Researcher: The target is the DNA mimic protein DMP19 C-terminal domain-containing protein from Paenibacillus.

Target sequence: MDKETVWQSIWQKVENDGQSSLNKYERIWLNVDGLIGDVNGGGLISFFYNHGADNYKETIEDLETIGAESAITLVNNIGSMFPDGVPPVNIEERNEIIDSWEHDELNEFFENLDEQFYAIMDDLENKLEPVIAEAIKLADE

Starting minibinder: MEEFYERFRDKYKTPEGRKEAIRLMREELESLGIEVPDDFDSDGNYLKSYYIFKQAYRKYLLNR

Modeller: The structures and effects discussed here are computed predictions, likely but not verified by measurement.

Researcher: In the first trial, does the binder substitution Asn45Asp weaken binding?

Modeller: No, it is predicted to strengthen it, and the variant becomes the current lead. Asn45, in a binder loop, only grazes target Tyr49, and aspartate has no lasting contact. The benefit may be indirect: binder Lys48 gains a salt bridge to target Asp99 and binder Tyr12 a hydrogen bond to target Asp114, though other contacts go.

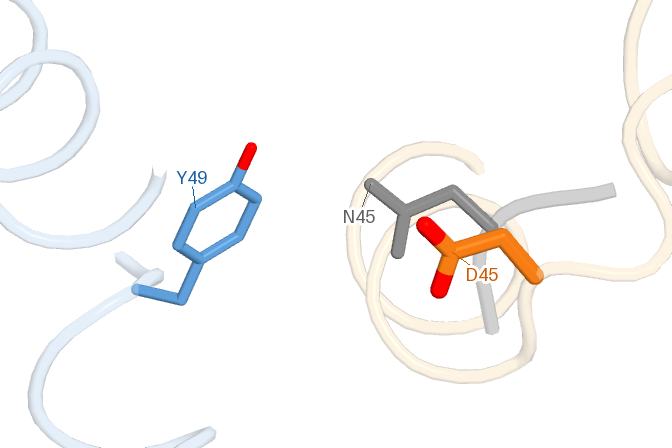
Asn45Asp beside target Tyr49, with the old side chain gray, the new one orange and target residues blue. Throughout, dashed lines are the polar contacts of just the one model drawn; the text counts only contacts that most of the models share.

Researcher: Is Tyr12Arg an upgrade?

Modeller: Yes, a predicted upgrade, and it is carried forward. In the binder's first helix, tyrosine lies against target Gly41 to Gly43 and hydrogen-bonds to Asp114 and Tyr118. Arginine keeps the Tyr118 bond, forms a salt bridge with Asp114 and bonds to the target backbone from Val39 to Gly41. Its charge and hydrogen-bond donors probably suit this cluster of oxygens.

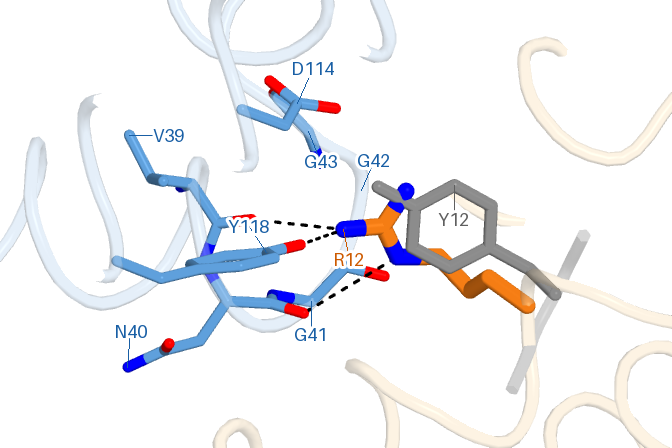
Tyr12Arg with target Val39 to Gly43, Asp114 and Tyr118.

Researcher: Does the Tyr50Glu variant bind less well than the current lead?

Modeller: Yes, far less well in the prediction. Tyr50, in the binder's third helix, covers target Asp38, Gly41, Gly42 and Ser46 and hydrogen-bonds to Asp38. Glutamate bonds to Gly42 and Ser46 but gives up much of that packing. Its negative charge is probably also unwelcome near Asp38.

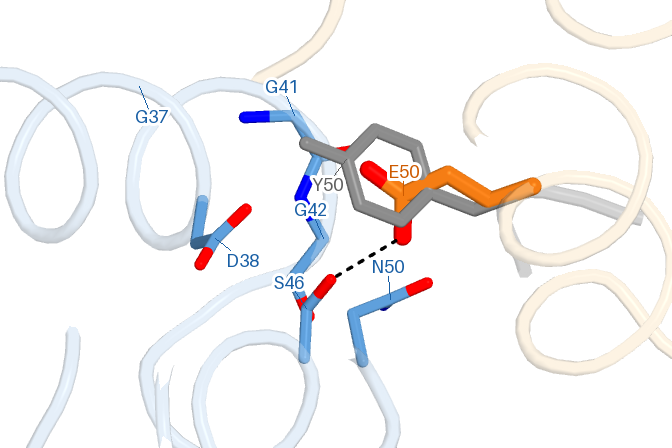
Tyr50Glu against target Asp38, Gly41, Gly42 and Ser46.

Researcher: Hypothetically, would Tyr5Ser, Lys48Arg, Tyr50Asn and Lys54His together make binding worse or better?

Modeller: Much worse, the model suggests. Binder position 5 loses its packing against target Gly37 and Gly41, position 50 trades its ring contacts for polar ones, and position 54 loses a salt bridge to target Asp38. Binder Arg48 merely brushes target Tyr49. Removing both tyrosine rings plausibly hurts, but the effects cannot be separated.

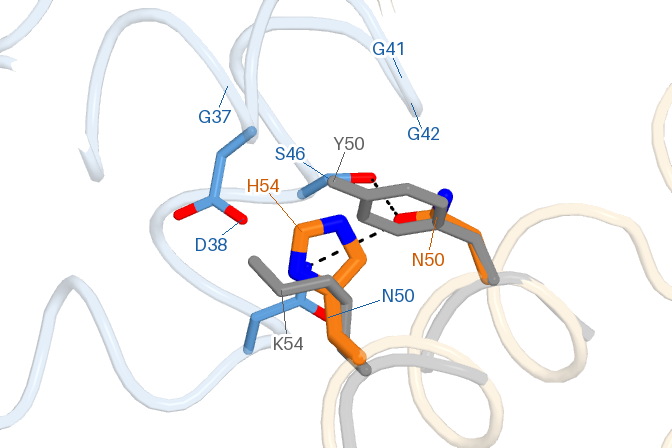
Tyr50Asn and Lys54His near target Asp38, Ser46 and Asn50.

Researcher: If the Leu61Met variant were made, would it lose grip on the target?

Modeller: No, its predicted grip stays about the same, and the current lead keeps leucine. Either side chain, late in the third helix, rests against target Trp11, so methionine seems an adequate hydrophobic stand-in.

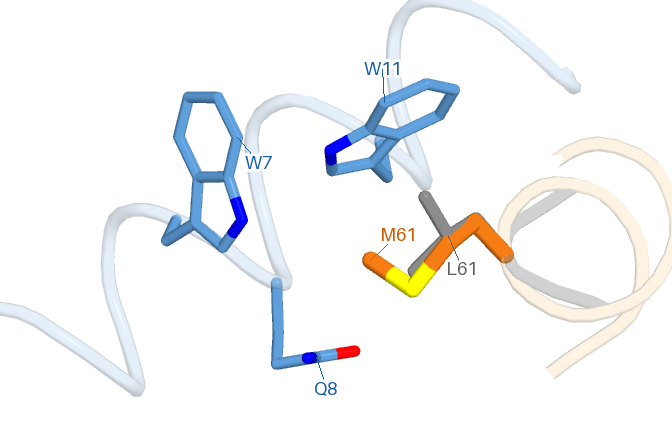
Leu61Met beside target Trp7, Gln8 and Trp11.

Researcher: Does Tyr51Val weaken binding?

Modeller: Yes, it is expected to. This third-helix tyrosine leans on target Tyr49. Valine keeps that contact and adds target Asn50, while binder Gln55 switches its hydrogen bond from target His51 to Asn50. The contacts do not clearly explain the decline, though valine's branching near the backbone may suit the helix poorly.

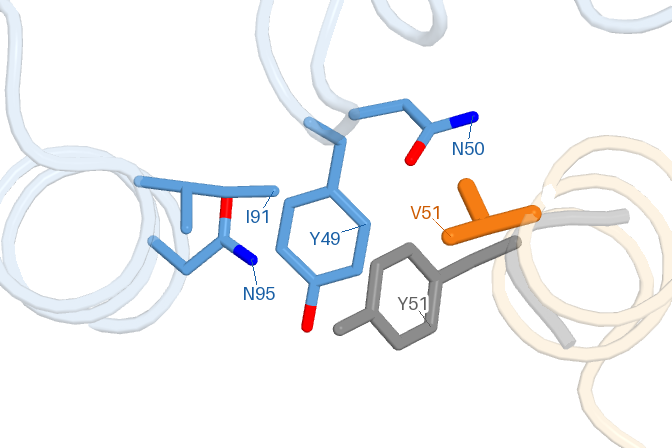
Tyr51Val with target Tyr49, Asn50, Ile91 and Asn95.

Researcher: Is Arg58Ile an upgrade?

Modeller: No, a predicted downgrade. Arginine reaches from the third helix to target His51. Isoleucine meets target Trp11 instead, and binder Leu61 loses its own contact with that ring. A long, positive side chain may be a better match for this acidic target.

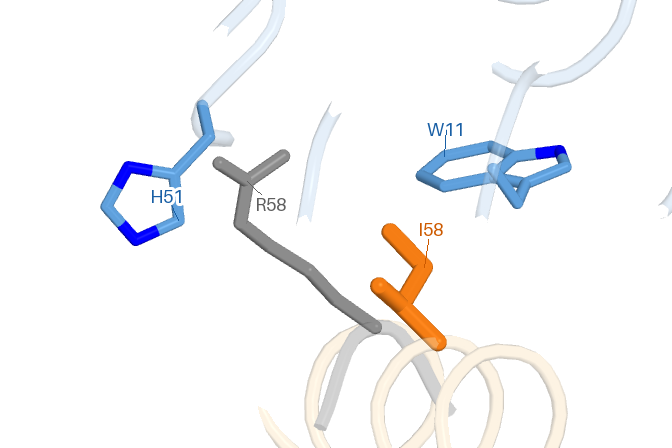
Arg58Ile with target Trp11 and His51.

Researcher: Does a variant with Tyr5Glu, Tyr50Phe, Arg58Pro and Leu61Phe bind less well than the current lead?

Modeller: Yes, its computed binding is far poorer. Binder positions 5 and 50 keep their packing partners, though the hydrogen bond from position 50 to target Asp38 goes. Binder Pro58 and Phe61 both touch target Trp11, so the contacts explain little. Proline may strain the third helix, and glutamate brings negative charge to an acidic surface, but neither is tested alone here.

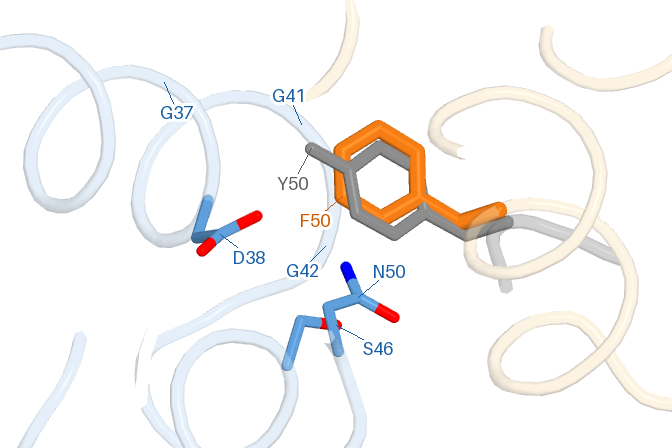
Tyr50Phe amid target Asp38, Gly41, Gly42 and Ser46.

Researcher: Would Phe8Asn make this binder worse or better at binding?

Modeller: Far worse, by the prediction. The first-helix phenylalanine lies over target Gly41, whereas asparagine finds no stable partner. Glycine leaves the backbone exposed, and a broad ring can probably cover it in a way a small polar group cannot.

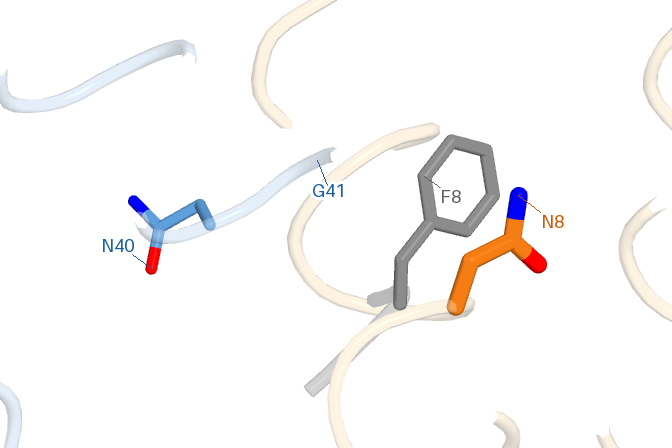
Phe8Asn next to target Asn40 and Gly41.

Researcher: If the Leu47Gly variant were made, would its grip loosen?

Modeller: Yes, it is predicted to loosen greatly. Leu47, in the binder's third helix, sits against target Tyr49. With glycine, the model cannot place the binder reliably, so the new contacts are unknown. Lost hydrophobic packing and a floppier helix are both plausible causes.

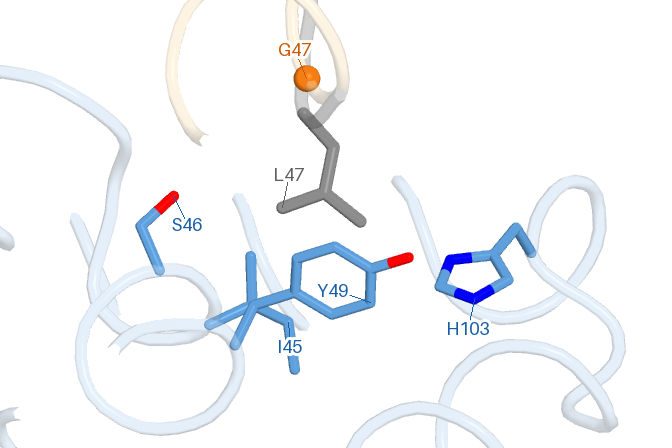
Leu47Gly laid onto the earlier design's pose, near target Ile45, Ser46, Tyr49 and His103.

Researcher: Does Tyr46Ile weaken binding?

Modeller: Yes, severely in the model. Tyrosine extends from the third helix to hydrogen-bond with the backbone of target Gly41. Isoleucine makes no persistent contact, presumably because it lacks both the reach and the hydroxyl.

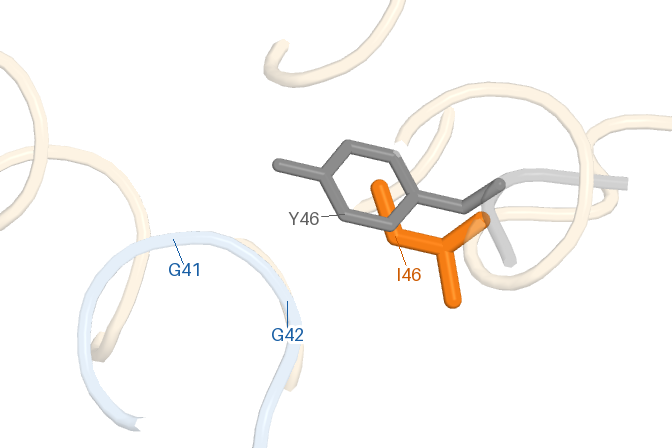
Tyr46Ile beside target Gly41 and Gly42.

Researcher: Is Tyr50His an upgrade?

Modeller: No, a large predicted downgrade. Histidine still touches target Gly41 and Gly42 and hydrogen-bonds to Ser46, but loses Asp38. Binder Phe8 and Arg12 also lose contacts with target Gly41. A smaller, more polar ring seems to fill this site poorly.

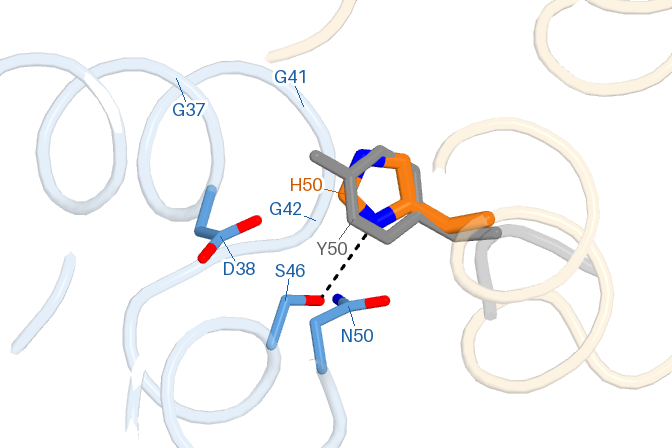
Tyr50His with target Asp38, Gly41, Gly42 and Ser46.

Researcher: Does the variant with Tyr50Phe alone bind less well than the current lead?

Modeller: No, it is predicted to bind better, and it becomes the current lead. Phenylalanine gives up the hydrogen bond to target Asp38 but still covers Asp38, Gly41, Gly42 and Ser46. The ring appears to be what counts, and the hydroxyl may not repay the cost of shedding water. The earlier combination containing Tyr50Phe thus hid a substitution that helps on its own.

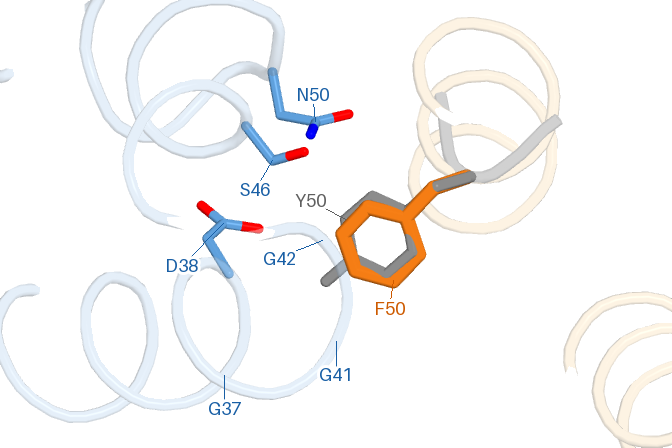
Tyr50Phe against target Asp38, Gly41, Gly42 and Ser46.

Researcher: Hypothetically, would Leu61Ile make binding worse or better?

Modeller: Worse, as modelled. Both residues touch target Trp11, but binder Leu62 loses target Val14, and binder Arg64 loses its salt bridge to target Glu4. The different branching may shift how this end of the binder sits.

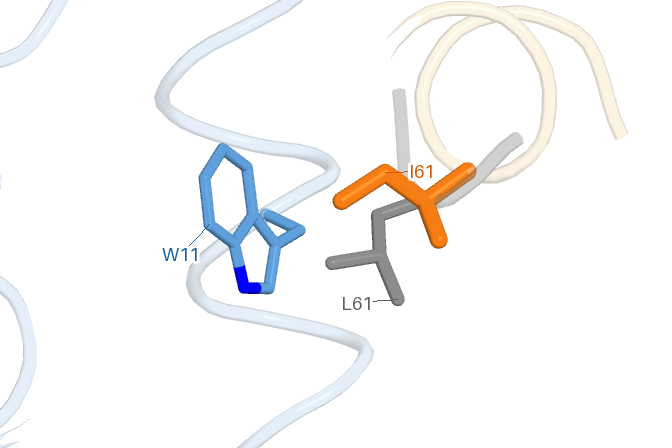
Leu61Ile beside target Trp11.

Researcher: If the Tyr51Gln variant were made, would it lose grip?

Modeller: No, its expected grip is much the same, so the current lead keeps tyrosine. Glutamine preserves the packing against target Tyr49 and Asn50 and adds hydrogen bonds to target Asn95 and the Tyr49 backbone. Those bonds, unavailable to a valine side chain, may make up for the missing ring.

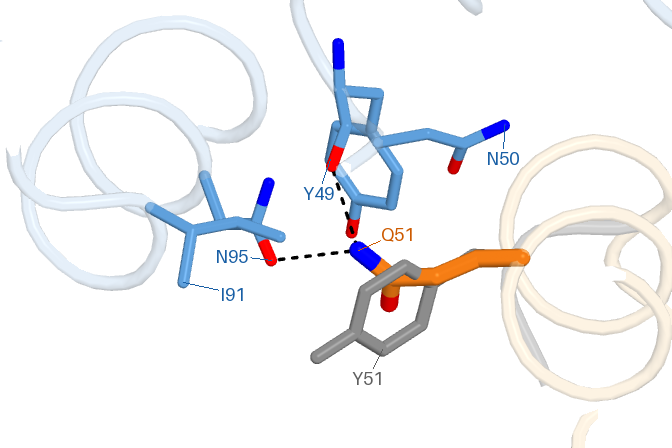
Tyr51Gln with target Tyr49, Asn50, Ile91 and Asn95.

Researcher: Do Tyr5Leu, Lys54Thr, Leu61Ile and Leu62Ile together weaken binding?

Modeller: No, they are predicted to strengthen it, and all are carried forward. Binder Leu5 covers target Gly37, Asn40 and Gly41 as tyrosine does, while binder Thr54 gives up the salt bridge to target Asp38. Both isoleucines stay against target Trp11 and gain backbone hydrogen bonds with target Gln8, and position 62 also bonds with target Gln12. No single substitution can take the credit. Leu61Ile is unfavorable alone, so its companions may either outweigh it or change its fit.

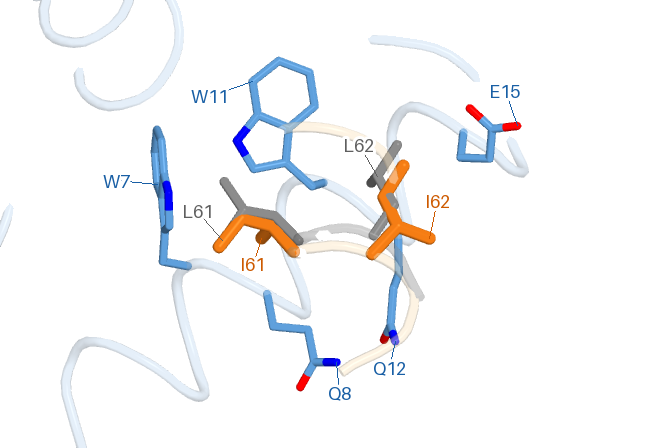
Leu62Ile and Leu61Ile near target Gln8, Trp11, Gln12 and Glu15, with the old binder laid onto the new pose.

Researcher: Is Phe50Met an upgrade?

Modeller: No, the model predicts a downgrade. Of the ring's contacts with target Asp38, Gly41, Gly42 and Ser46, methionine retains only Gly41. Being hydrophobic is apparently not enough, and the site seems to need a broad, flat face too.

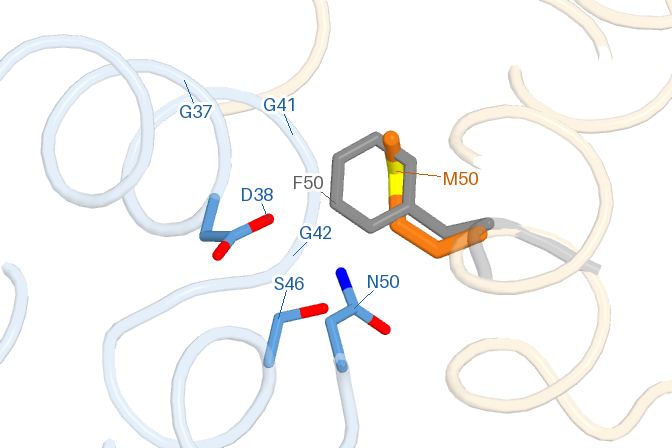
Phe50Met amid target Asp38, Gly41, Gly42 and Ser46.

Researcher: Does a variant with Arg9Leu, Tyr51Thr, Ile62Asp and Arg64Tyr bind less well than the current lead?

Modeller: Yes, much less well in the prediction. Binder Leu9 stays near target Asn40 and Tyr118, but position 51 loses target Tyr49, His51 and Ile91. Binder position 62 leaves target Trp11 and Glu15 for Trp7, and position 64 moves its backbone hydrogen bond from target Gln8 to Asp33. Repulsion between the new aspartate and target Glu15 might displace the binder's tail, though the blame cannot be pinned on one substitution.

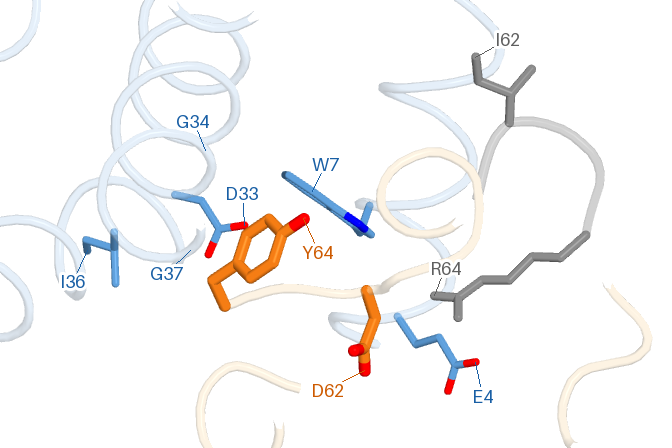
Ile62Asp and Arg64Tyr near target Glu4, Trp7 and Asp33, with the old binder laid onto the new pose.

Researcher: Which design is best overall?

Modeller: The one carrying Tyr5Leu, Tyr12Arg, Asn45Asp, Tyr50Phe, Lys54Thr, Leu61Ile and Leu62Ile. It is predicted to bind far better than the starting design, and its interface is modelled with confidence.

Final sequence: MEEFLERFRDKRKTPEGRKEAIRLMREELESLGIEVPDDFDSDGDYLKSFYIFTQAYRKYIINR

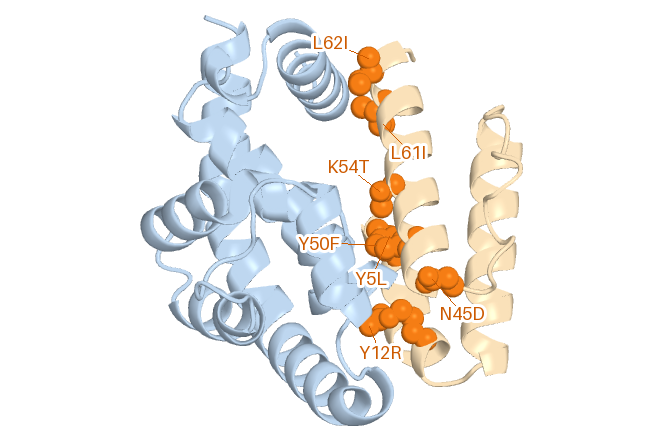
The whole final complex, with the target pale blue, the binder pale orange and side chains that differ from the start as orange spheres.

Researcher: What does this target want from a binder?

Modeller: The predictions chiefly favor covering the glycine-rich surface around target Gly41. On the binder, that means phenylalanine at 50 and 8, tyrosine at 46 to bond with the exposed backbone, and arginine at 12 to link that backbone with target Asp114. Leucine or tyrosine at binder position 5 covers the same patch.

Around target Tyr49, they favor leucine at binder position 47 and a side chain with reach, tyrosine or glutamine, at 51. Aspartate at binder position 45 seems to help indirectly. Near target Trp11 and Glu15, they favor arginine at binder position 58 and hydrophobic residues at 61 and 62, with the isoleucine pair supported only alongside binder Leu5 and Thr54.

They argue against charged, small polar or flexible replacements for the binder's ring at 50, against shortening the side chains at 8, 46, 47 or 58, and against valine at 51. Proline at 58 and aspartate at 62 are also suspect, although that evidence comes only from combined substitutions.